Client: What surface of the target does the binder cover?

Consultant: A largely nonpolar patch, formed by helices and neighbouring loops and edged with basic side chains, on a four helix bundle protein from Paracoccaceae. The 81-residue minibinder lays its second and third helices across it. All the structures and binding effects here are computed, and would need confirming by experiment.

Client: The target sequence is: MLDLKSQLSQLKRPKLLVRAASLGQKDYRRKVHLNRVLGGNVPAKASAILIQLCDLENHQNSLRKTRDAAYSAARHVEILIALIAESQRFANHSG

My starting binder is: DELEEAAEKLIETAYNRMEELAPGNAIARLLANAVEAVFRELKRELKKSSDEAKREEIRRKMLELAEEAYEEWENLKRELS

A model of the two together, with the target as the first chain:
């Protein structure tokens, strides 16, 4: 399986954003970060968390590609930090 | 060569602009560090490559890094204003 970082690169997310999110992994605080990104309704299941993060990331990326004024580079990076961390956590536990 | 030197100057300028935003913004700090990390990686790859087609590809990636950095700096600057 290609890791999520490789998949984001293949999907033409800017390499800079992916690298920034990777560098942010060491400061990732799961509960605080997920509450901030998901708005306080953090699902109990890991798969549900990943689905919501993917939806949020896709939305920000769409705003970025269309140069929409609602795009936030800061939010996009925060979502990517959580997405990469949760993807790695899910893969490491094998379920 | 002249293209490589120009790309390096553009990347350094983008890094410095991102650094100016970093004291008040943790994301700007991450982006500045990312610019530096990707730049180092590309310079290392260029040093190892003797194939001119590969070297040209790396130089193109350096220009892409500079462009991406300017775009994200503009986004952050707009968000902070």
């Amino acid at each position: 399986m290609l890791d999520l970082k490789s998949q984001l690169s293949q999907l033409k997310r800017p390499k800079l954003l992916v690298r920034a999110a990777s560098l942010g992994q060491k400061d990732y605080r799961r509960k605080v970060h997920l509450n901030r990104v998901l708005g306080g309704n953090v699902p109990a299941k890991a798969s549900a968390i990943l689905i919501q993060l993917c939806d949020l990331e896709n939305h920000q990326n769409s705003l970025r590609k269309t140069r929409d004024a609602a795009y936030s580079a800061a939010r996009h990076v925060e979502i990517l930090i959580a997405l990469i961390a949760e993807s790695q956590r899910f893969a490491n536990h094998s379920g | 060569d002249e293209l490589e030197e120009a790309a390096e100057k553009l990347i350094e300028t983008a890094y410095n602009r991102m650094e100016e935003l970093a004291p008040g913004n943790a994301i700007a700090r991450l982006l500045a560090n990312a610019v530096e990390a990707v730049f180092r990686e590309l310079k290392r790859e260029l040093k190892k490559s003797s194939d001119e087609a590969k070297r040209e590809e790396i130089r193109r990636k350096m220009l892409e890094l500079a462009e991406e950095a300017y775009e994200e700096w503009e986004n952050l600057k707009r968000e902070l204003s």

Would ordering Glu41Leu give me a better binder than I have now?

Consultant: No, a far worse one is predicted. Glu41, on the binder's second helix, forms a salt bridge with the target's Arg19. Leucine has no charge to offer and only grazes that arginine, while the binder's Val38 loses touch with the target's Lys15. The starting design remains the running best.

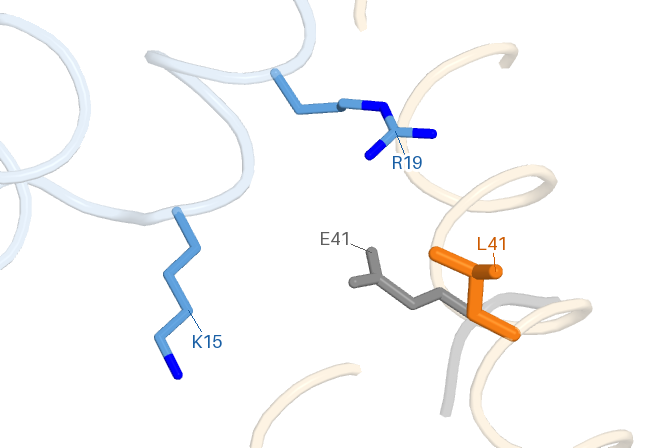
Glu41Leu near the target's Lys15 and Arg19, with the old side chain gray, the new one orange and target residues blue. The close-ups each come from a single predicted structure, whose polar contacts are dashed; the text goes by what most predictions agree on, which may be fewer bonds.

Client: Does the variant combining Ile27Leu and Glu41Leu enhance binding?

Consultant: No, it sharply reduces predicted binding. The binder's Ile27 normally rests against the target's Ala74, Val77 and Glu78, but this variant has no reliable placement. Glu41Leu is already costly alone, so Ile27Leu cannot be judged.

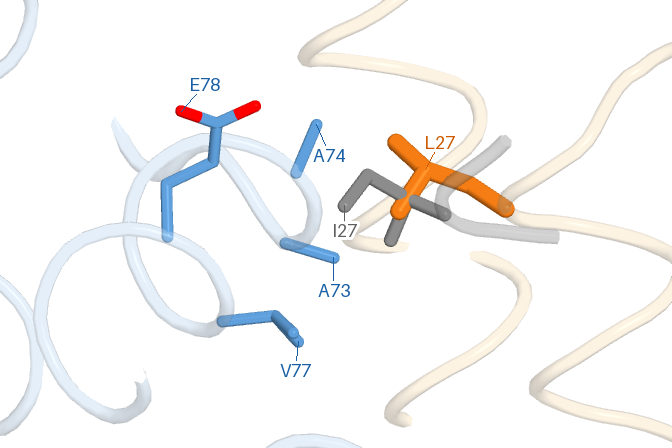
Ile27Leu, laid onto the earlier design's pose, near the target's Ala74, Val77 and Glu78.

Client: Does the binder bind better with Val35Met and Glu68Leu?

Consultant: No, far worse in the predictions. Both original residues touch the target's Leu16, and Glu68, on the third helix, also meets its Pro14. Adding nonpolar surface there sounds reasonable, yet the binding arrangement becomes uncertain, and the two effects cannot be separated.

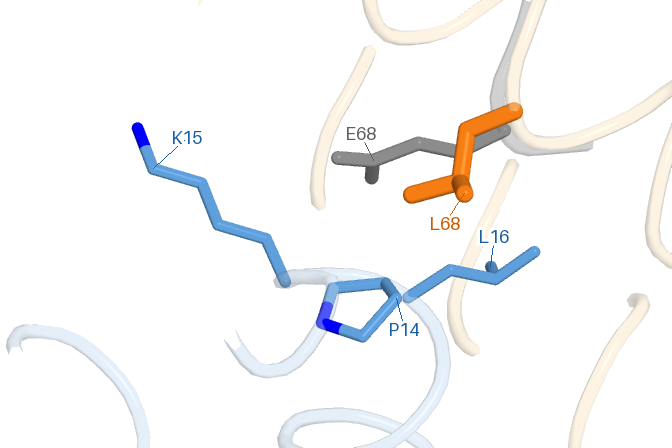
Glu68Leu beside the target's Pro14, Lys15 and Leu16.

Client: Would Glu68Met alone be a better binder to order?

Consultant: No, expect a much worse one. The model gives no dependable arrangement to compare with glutamate's contacts. Losing a negative charge near the target's Lys15 may matter, though that is an inference.

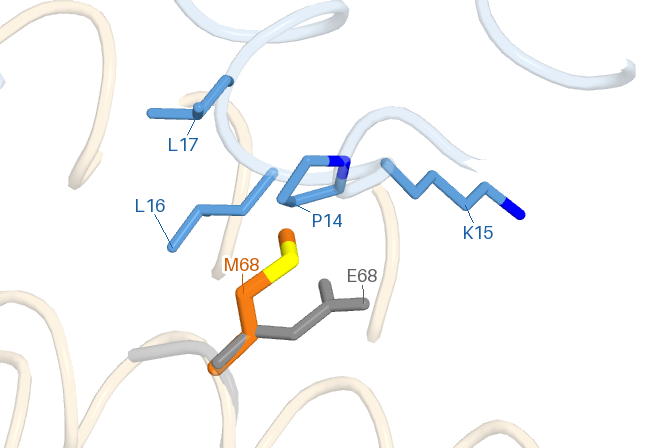
Glu68Met, laid onto the earlier design's pose, by the target's Pro14, Lys15 and Leu16.

Client: Does the Arg78Gly variant enhance binding?

Consultant: No, it reduces computed binding. The binder's Arg78 hydrogen-bonds to the backbone of Ala69 in a target loop. Glycine keeps no lasting contact, and may also loosen the third helix.

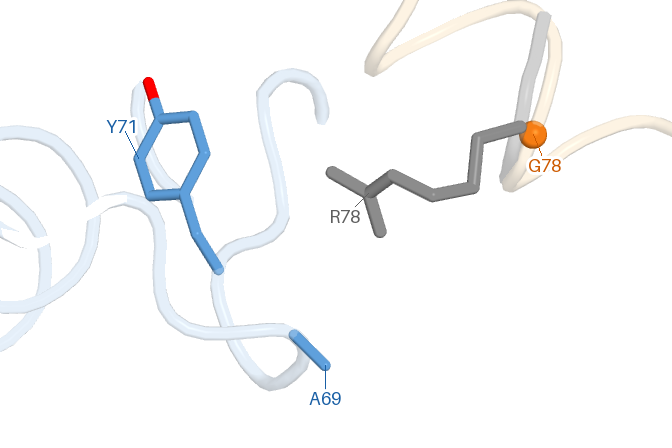
Arg78Gly opposite the target's Ala69 and Tyr71.

Client: Is binding better with Glu68Tyr?

Consultant: No, it is predicted to be far worse. Where glutamate lies against the target's Pro14 and Leu16, tyrosine brings a bulky, uncharged ring, and the binder finds no convincing position.

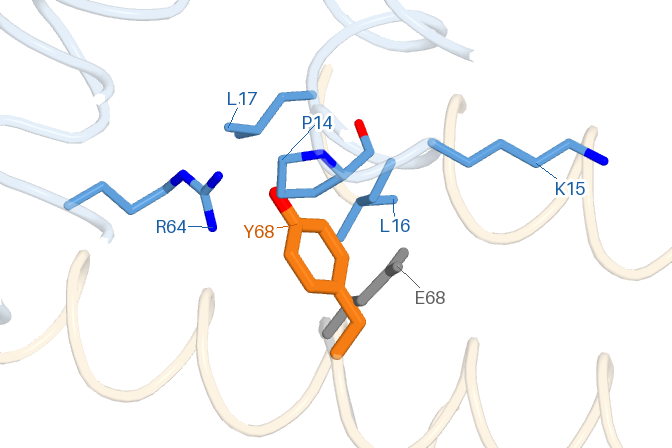
Glu68Tyr, laid onto the earlier design's pose, near the target's Pro14, Leu16 and Arg64.

Client: Would ordering Glu68Asp give me a better binder?

Consultant: Yes, a better one is predicted, and it becomes the running best. Aspartate keeps the charge and the contact with the target's Pro14, but withdraws from Leu16, which the binder's Leu65 now touches. The shorter acid may leave room for those leucines to meet.

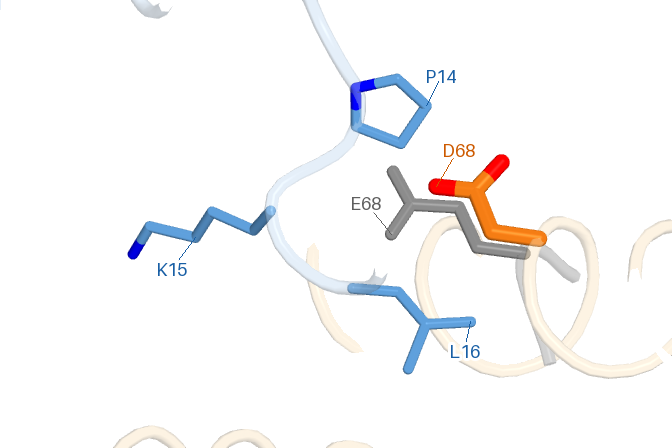
Glu68Asp beside the target's Pro14, Lys15 and Leu16.

Client: Does adding Val35Ile enhance binding?

Consultant: Yes, it enhances modelled binding and joins Asp68 in the running best. Both side chains touch the target's Leu16, and isoleucine's extra carbon may fill that space more snugly. The contacts alone don't explain the gain, since the binder's Leu76 also comes away from the target's Ala73 and Ala74.

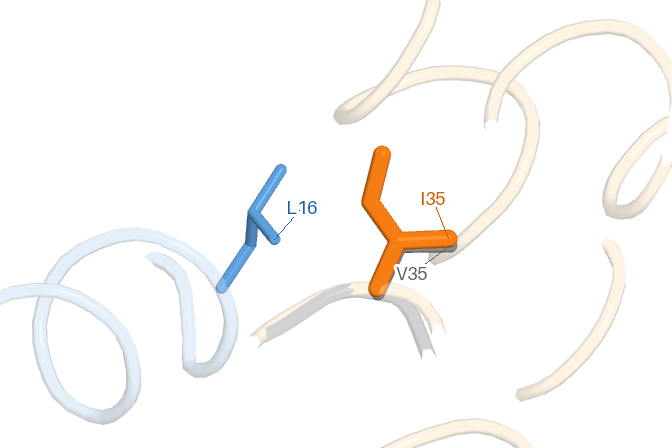
Val35Ile against the target's Leu16.

Client: Does the binder do better with Glu71Pro?

Consultant: No, worse by prediction. The binder's Glu71 makes a salt bridge with the target's Arg67, whereas proline holds no steady contact and probably distorts the third helix. Contacts with the target's Lys15, Leu16 and Arg19 drop away elsewhere too.

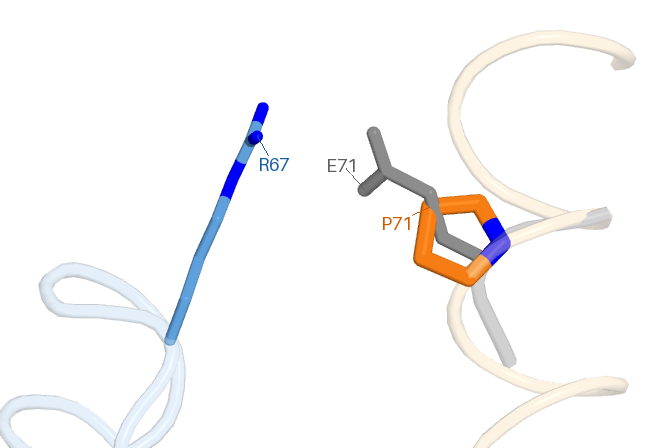
Glu71Pro facing the target's Arg67.

Client: Would Ala37Glu be an improvement to order?

Consultant: No, expect an equivalent binder, so Ala37 stays. Alanine simply touches the target's Arg19, while glutamate forms a salt bridge with it and reaches Leu23. Perhaps a second acid adds little when the binder's Glu41 already pairs with that arginine.

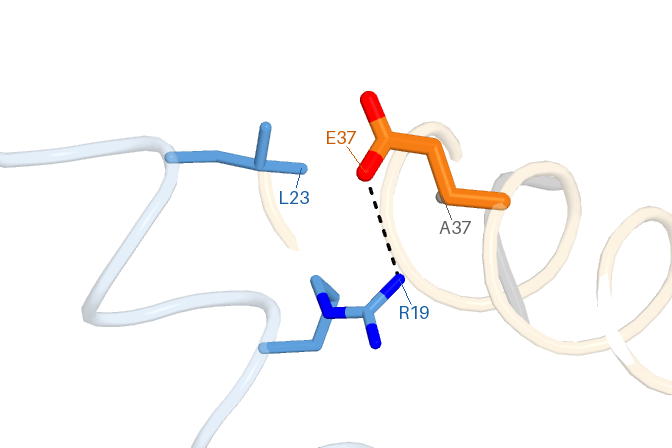
Ala37Glu near the target's Arg19 and Leu23.

Client: Does the Asn75Asp variant enhance binding?

Consultant: No, predicted binding is essentially unaltered, and Asn75 stays. Aspartate keeps asparagine's contact with the target's Tyr71 and adds a hydrogen bond to the backbone of Ala73. The binder's Glu79 loses its own bond to that backbone, so this looks like an even trade.

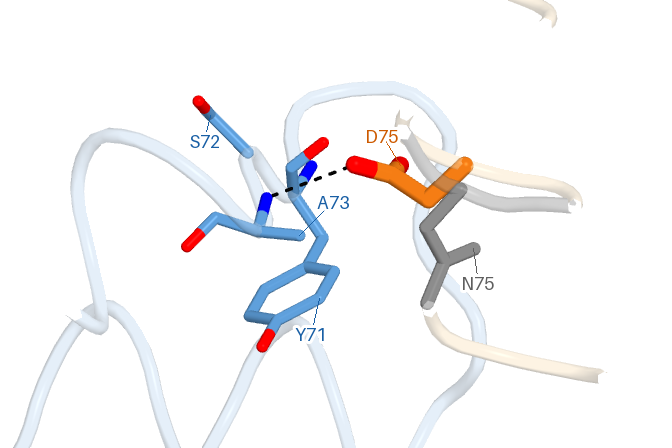
Asn75Asp beside the target's Tyr71, Ser72 and Ala73.

Client: Does it bind better with Leu30Tyr and Ile35Phe?

Consultant: No, the prediction is far worse. The binder's Leu30 lies over the target's Leu23 and Gly24, and Ile35 against its Leu16. With both rings present, no trustworthy complex emerges. Crowding is plausible, but this pair cannot show which ring is responsible.

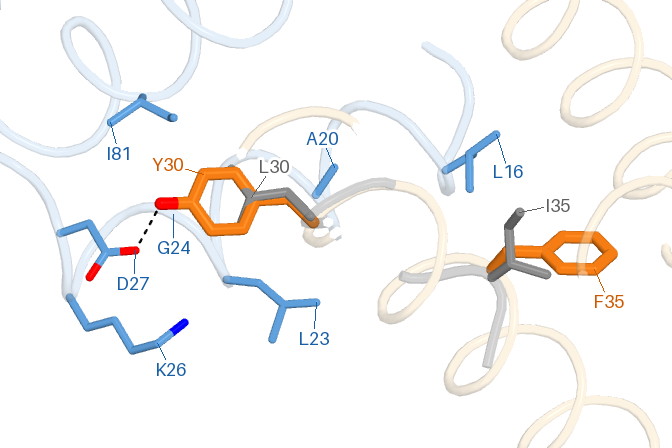
Leu30Tyr and Ile35Phe, with target residues including Leu16, Leu23 and Gly24.

Client: Would ordering Ala34Val with Glu41Ser give me a better binder?

Consultant: No, a far worse one is expected, with no settled placement. The binder's Ala34 sits against the target's Arg19 and Ala20, where valine may be too large. Serine also cannot make the salt bridges that Glu41 now forms with the target's Lys15 and Arg19. Either replacement could contribute.

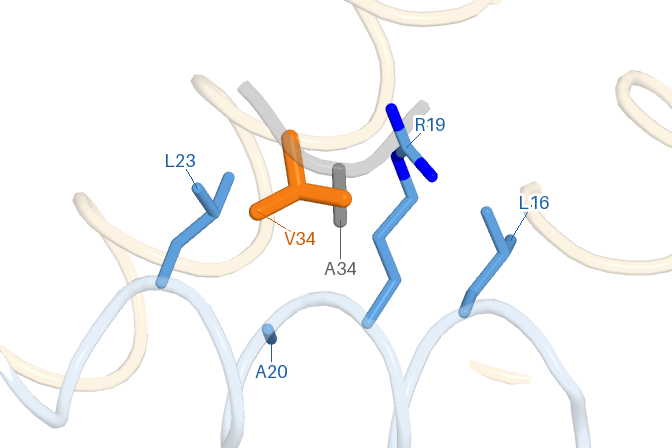
Ala34Val by the target's Leu16, Arg19, Ala20 and Leu23.

Client: Does the Leu65Val variant enhance binding?

Consultant: No, it reduces predicted binding. Valine still touches the target's Leu16, as leucine does, but the binder's Leu31 and Glu72 no longer reach it. The shorter side chain seems to unsettle the cluster around that target leucine.

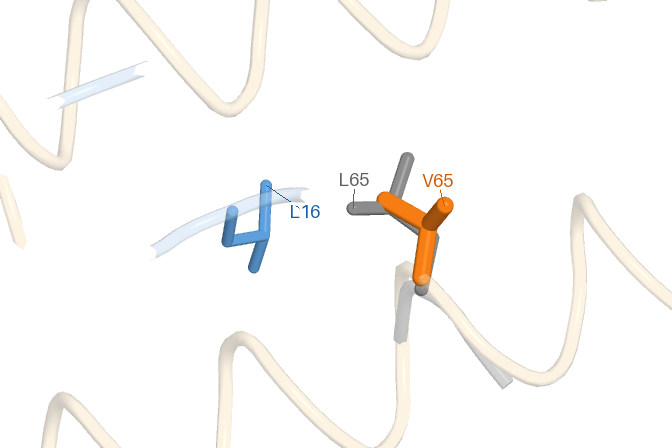
Leu65Val against the target's Leu16.

Client: Is binding better with Val38Leu and Glu72Gln?

Consultant: Yes, better in the model, and both enter the running best. Leu38 keeps valine's contacts with the target's Lys15 and Arg19 and extends to Leu16. Gln72 stays against the target's Leu16 and Leu17, and its amide hydrogen-bonds to the target's Tyr71. The binder's Asp68 also reaches Leu16, while its Ala37 leaves Arg19. Neither replacement can be credited alone.

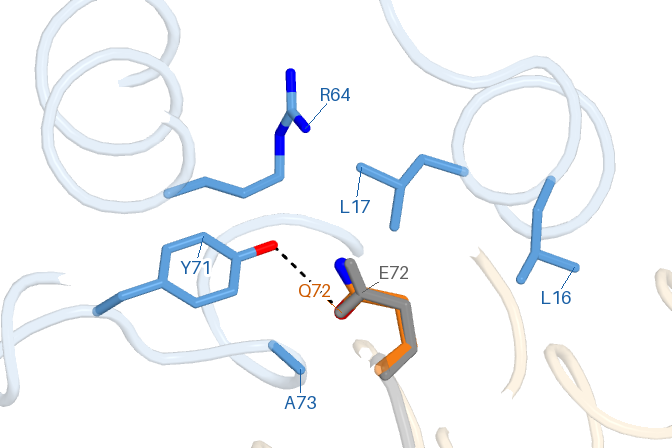
Glu72Gln among the target's Leu16, Leu17 and Tyr71.

Client: Would ordering Asp68Tyr improve on that?

Consultant: No, a worse binder is predicted. Aspartate touches the target's Pro14 and Leu16, but tyrosine keeps only Pro14, and the binder's Gln72 loses Leu16 too. The binder's Leu76 regains the target's Ala73 and Ala74, apparently without compensating. Again, this position seems to prefer a compact acid.

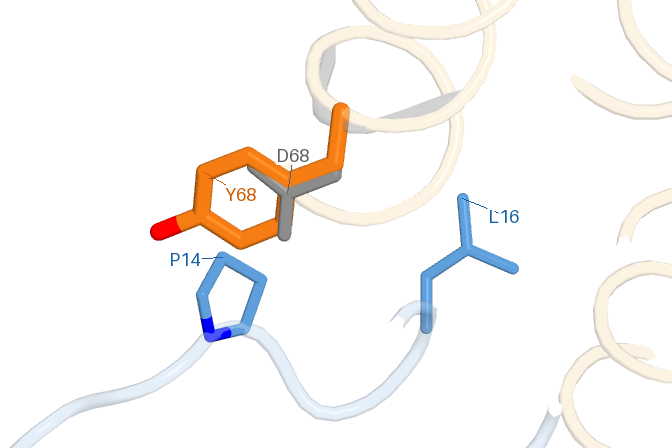
Asp68Tyr beside the target's Pro14 and Leu16.

Client: Does the Asn75Val variant enhance binding?

Consultant: No, computed binding is about the same, so Asn75 remains. Valine extends the contact from the target's Tyr71 to Ser72 and Ala73, and the binder's Glu71 gains a salt bridge with the target's Arg64. Those gains may be offset by losses, including the hydrogen bond from the binder's Arg78 to the backbone of the target's Tyr71.

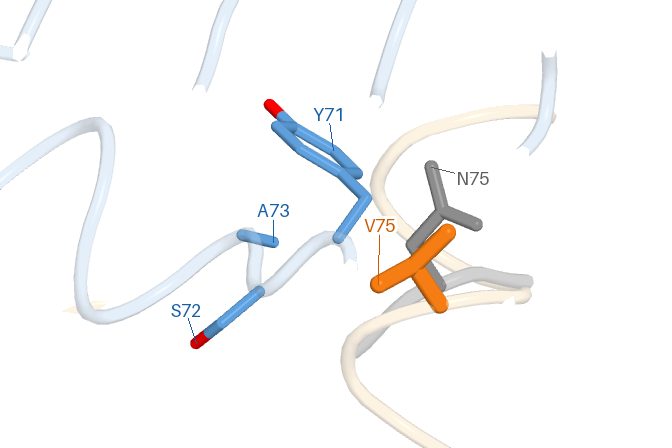
Asn75Val beside the target's Tyr71, Ser72 and Ala73.

Client: Does the binder bind better with Leu30Tyr alone?

Consultant: No, about the same is predicted, and Leu30 stays. Tyrosine keeps leucine's contacts with the target's Leu23 and Gly24, reaches Ala20 and Ile81, and hydrogen-bonds to the target's Asp27. The contacts don't explain why this brings no gain. Its being tolerated casts suspicion on Ile35Phe in the earlier pair, although the rest of the binder has since changed.

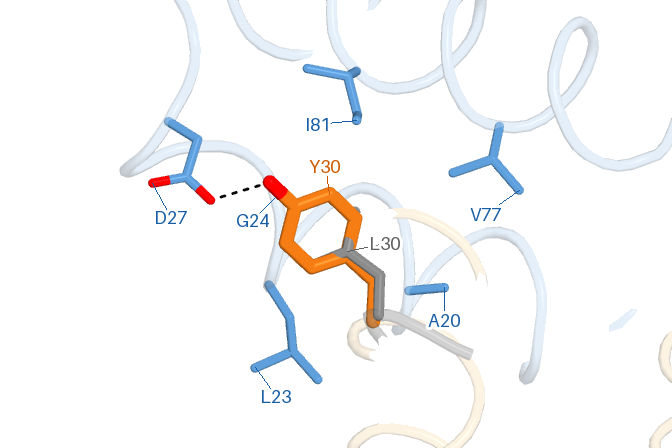
Leu30Tyr near the target's Ala20, Leu23, Gly24, Asp27 and Ile81.

Client: Which design is best overall?

Consultant: The one carrying Val35Ile, Val38Leu, Glu68Asp and Glu72Gln. It is predicted to bind far better than the starting design, with a confidently modelled interface.

Its sequence is: DELEEAAEKLIETAYNRMEELAPGNAIARLLANAIEALFRELKRELKKSSDEAKREEIRRKMLELAEDAYEQWENLKRELS

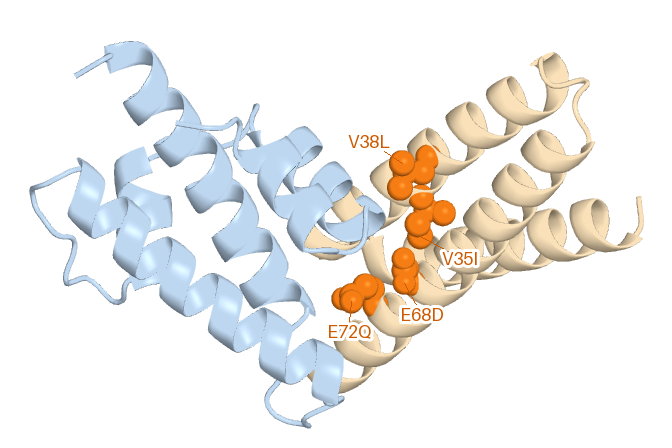
The final complex, with the target pale blue, the binder pale orange and side chains that differ from the start as orange spheres.

Client: What does this target want from a binder?

Consultant: The predictions favor a close aliphatic fit around the target's Leu16, supplied by the binder's Leu31, Ile35 and Leu38, with leucine preferred over valine at 65. The binder's Ile27, Leu30 and Ala34 cover the adjoining helical surface.

Around that core, they favor an acid at binder position 41 for the target's Arg19, and a short acid at 68 beside its Pro14. The binder's Gln72, Arg78 and Glu79 provide hydrogen bonds to the target's loop around Tyr71. Binder positions 30, 37 and 75 tolerate the alternatives tried, but extra contacts there bring no predicted benefit.

They argue against losing the charge at 41, putting larger uncharged side chains at 68, or placing proline at 71 or glycine at 78 in the third helix. Methionine or phenylalanine at 35 and valine at 34 also deserve caution, although each appears only alongside another replacement.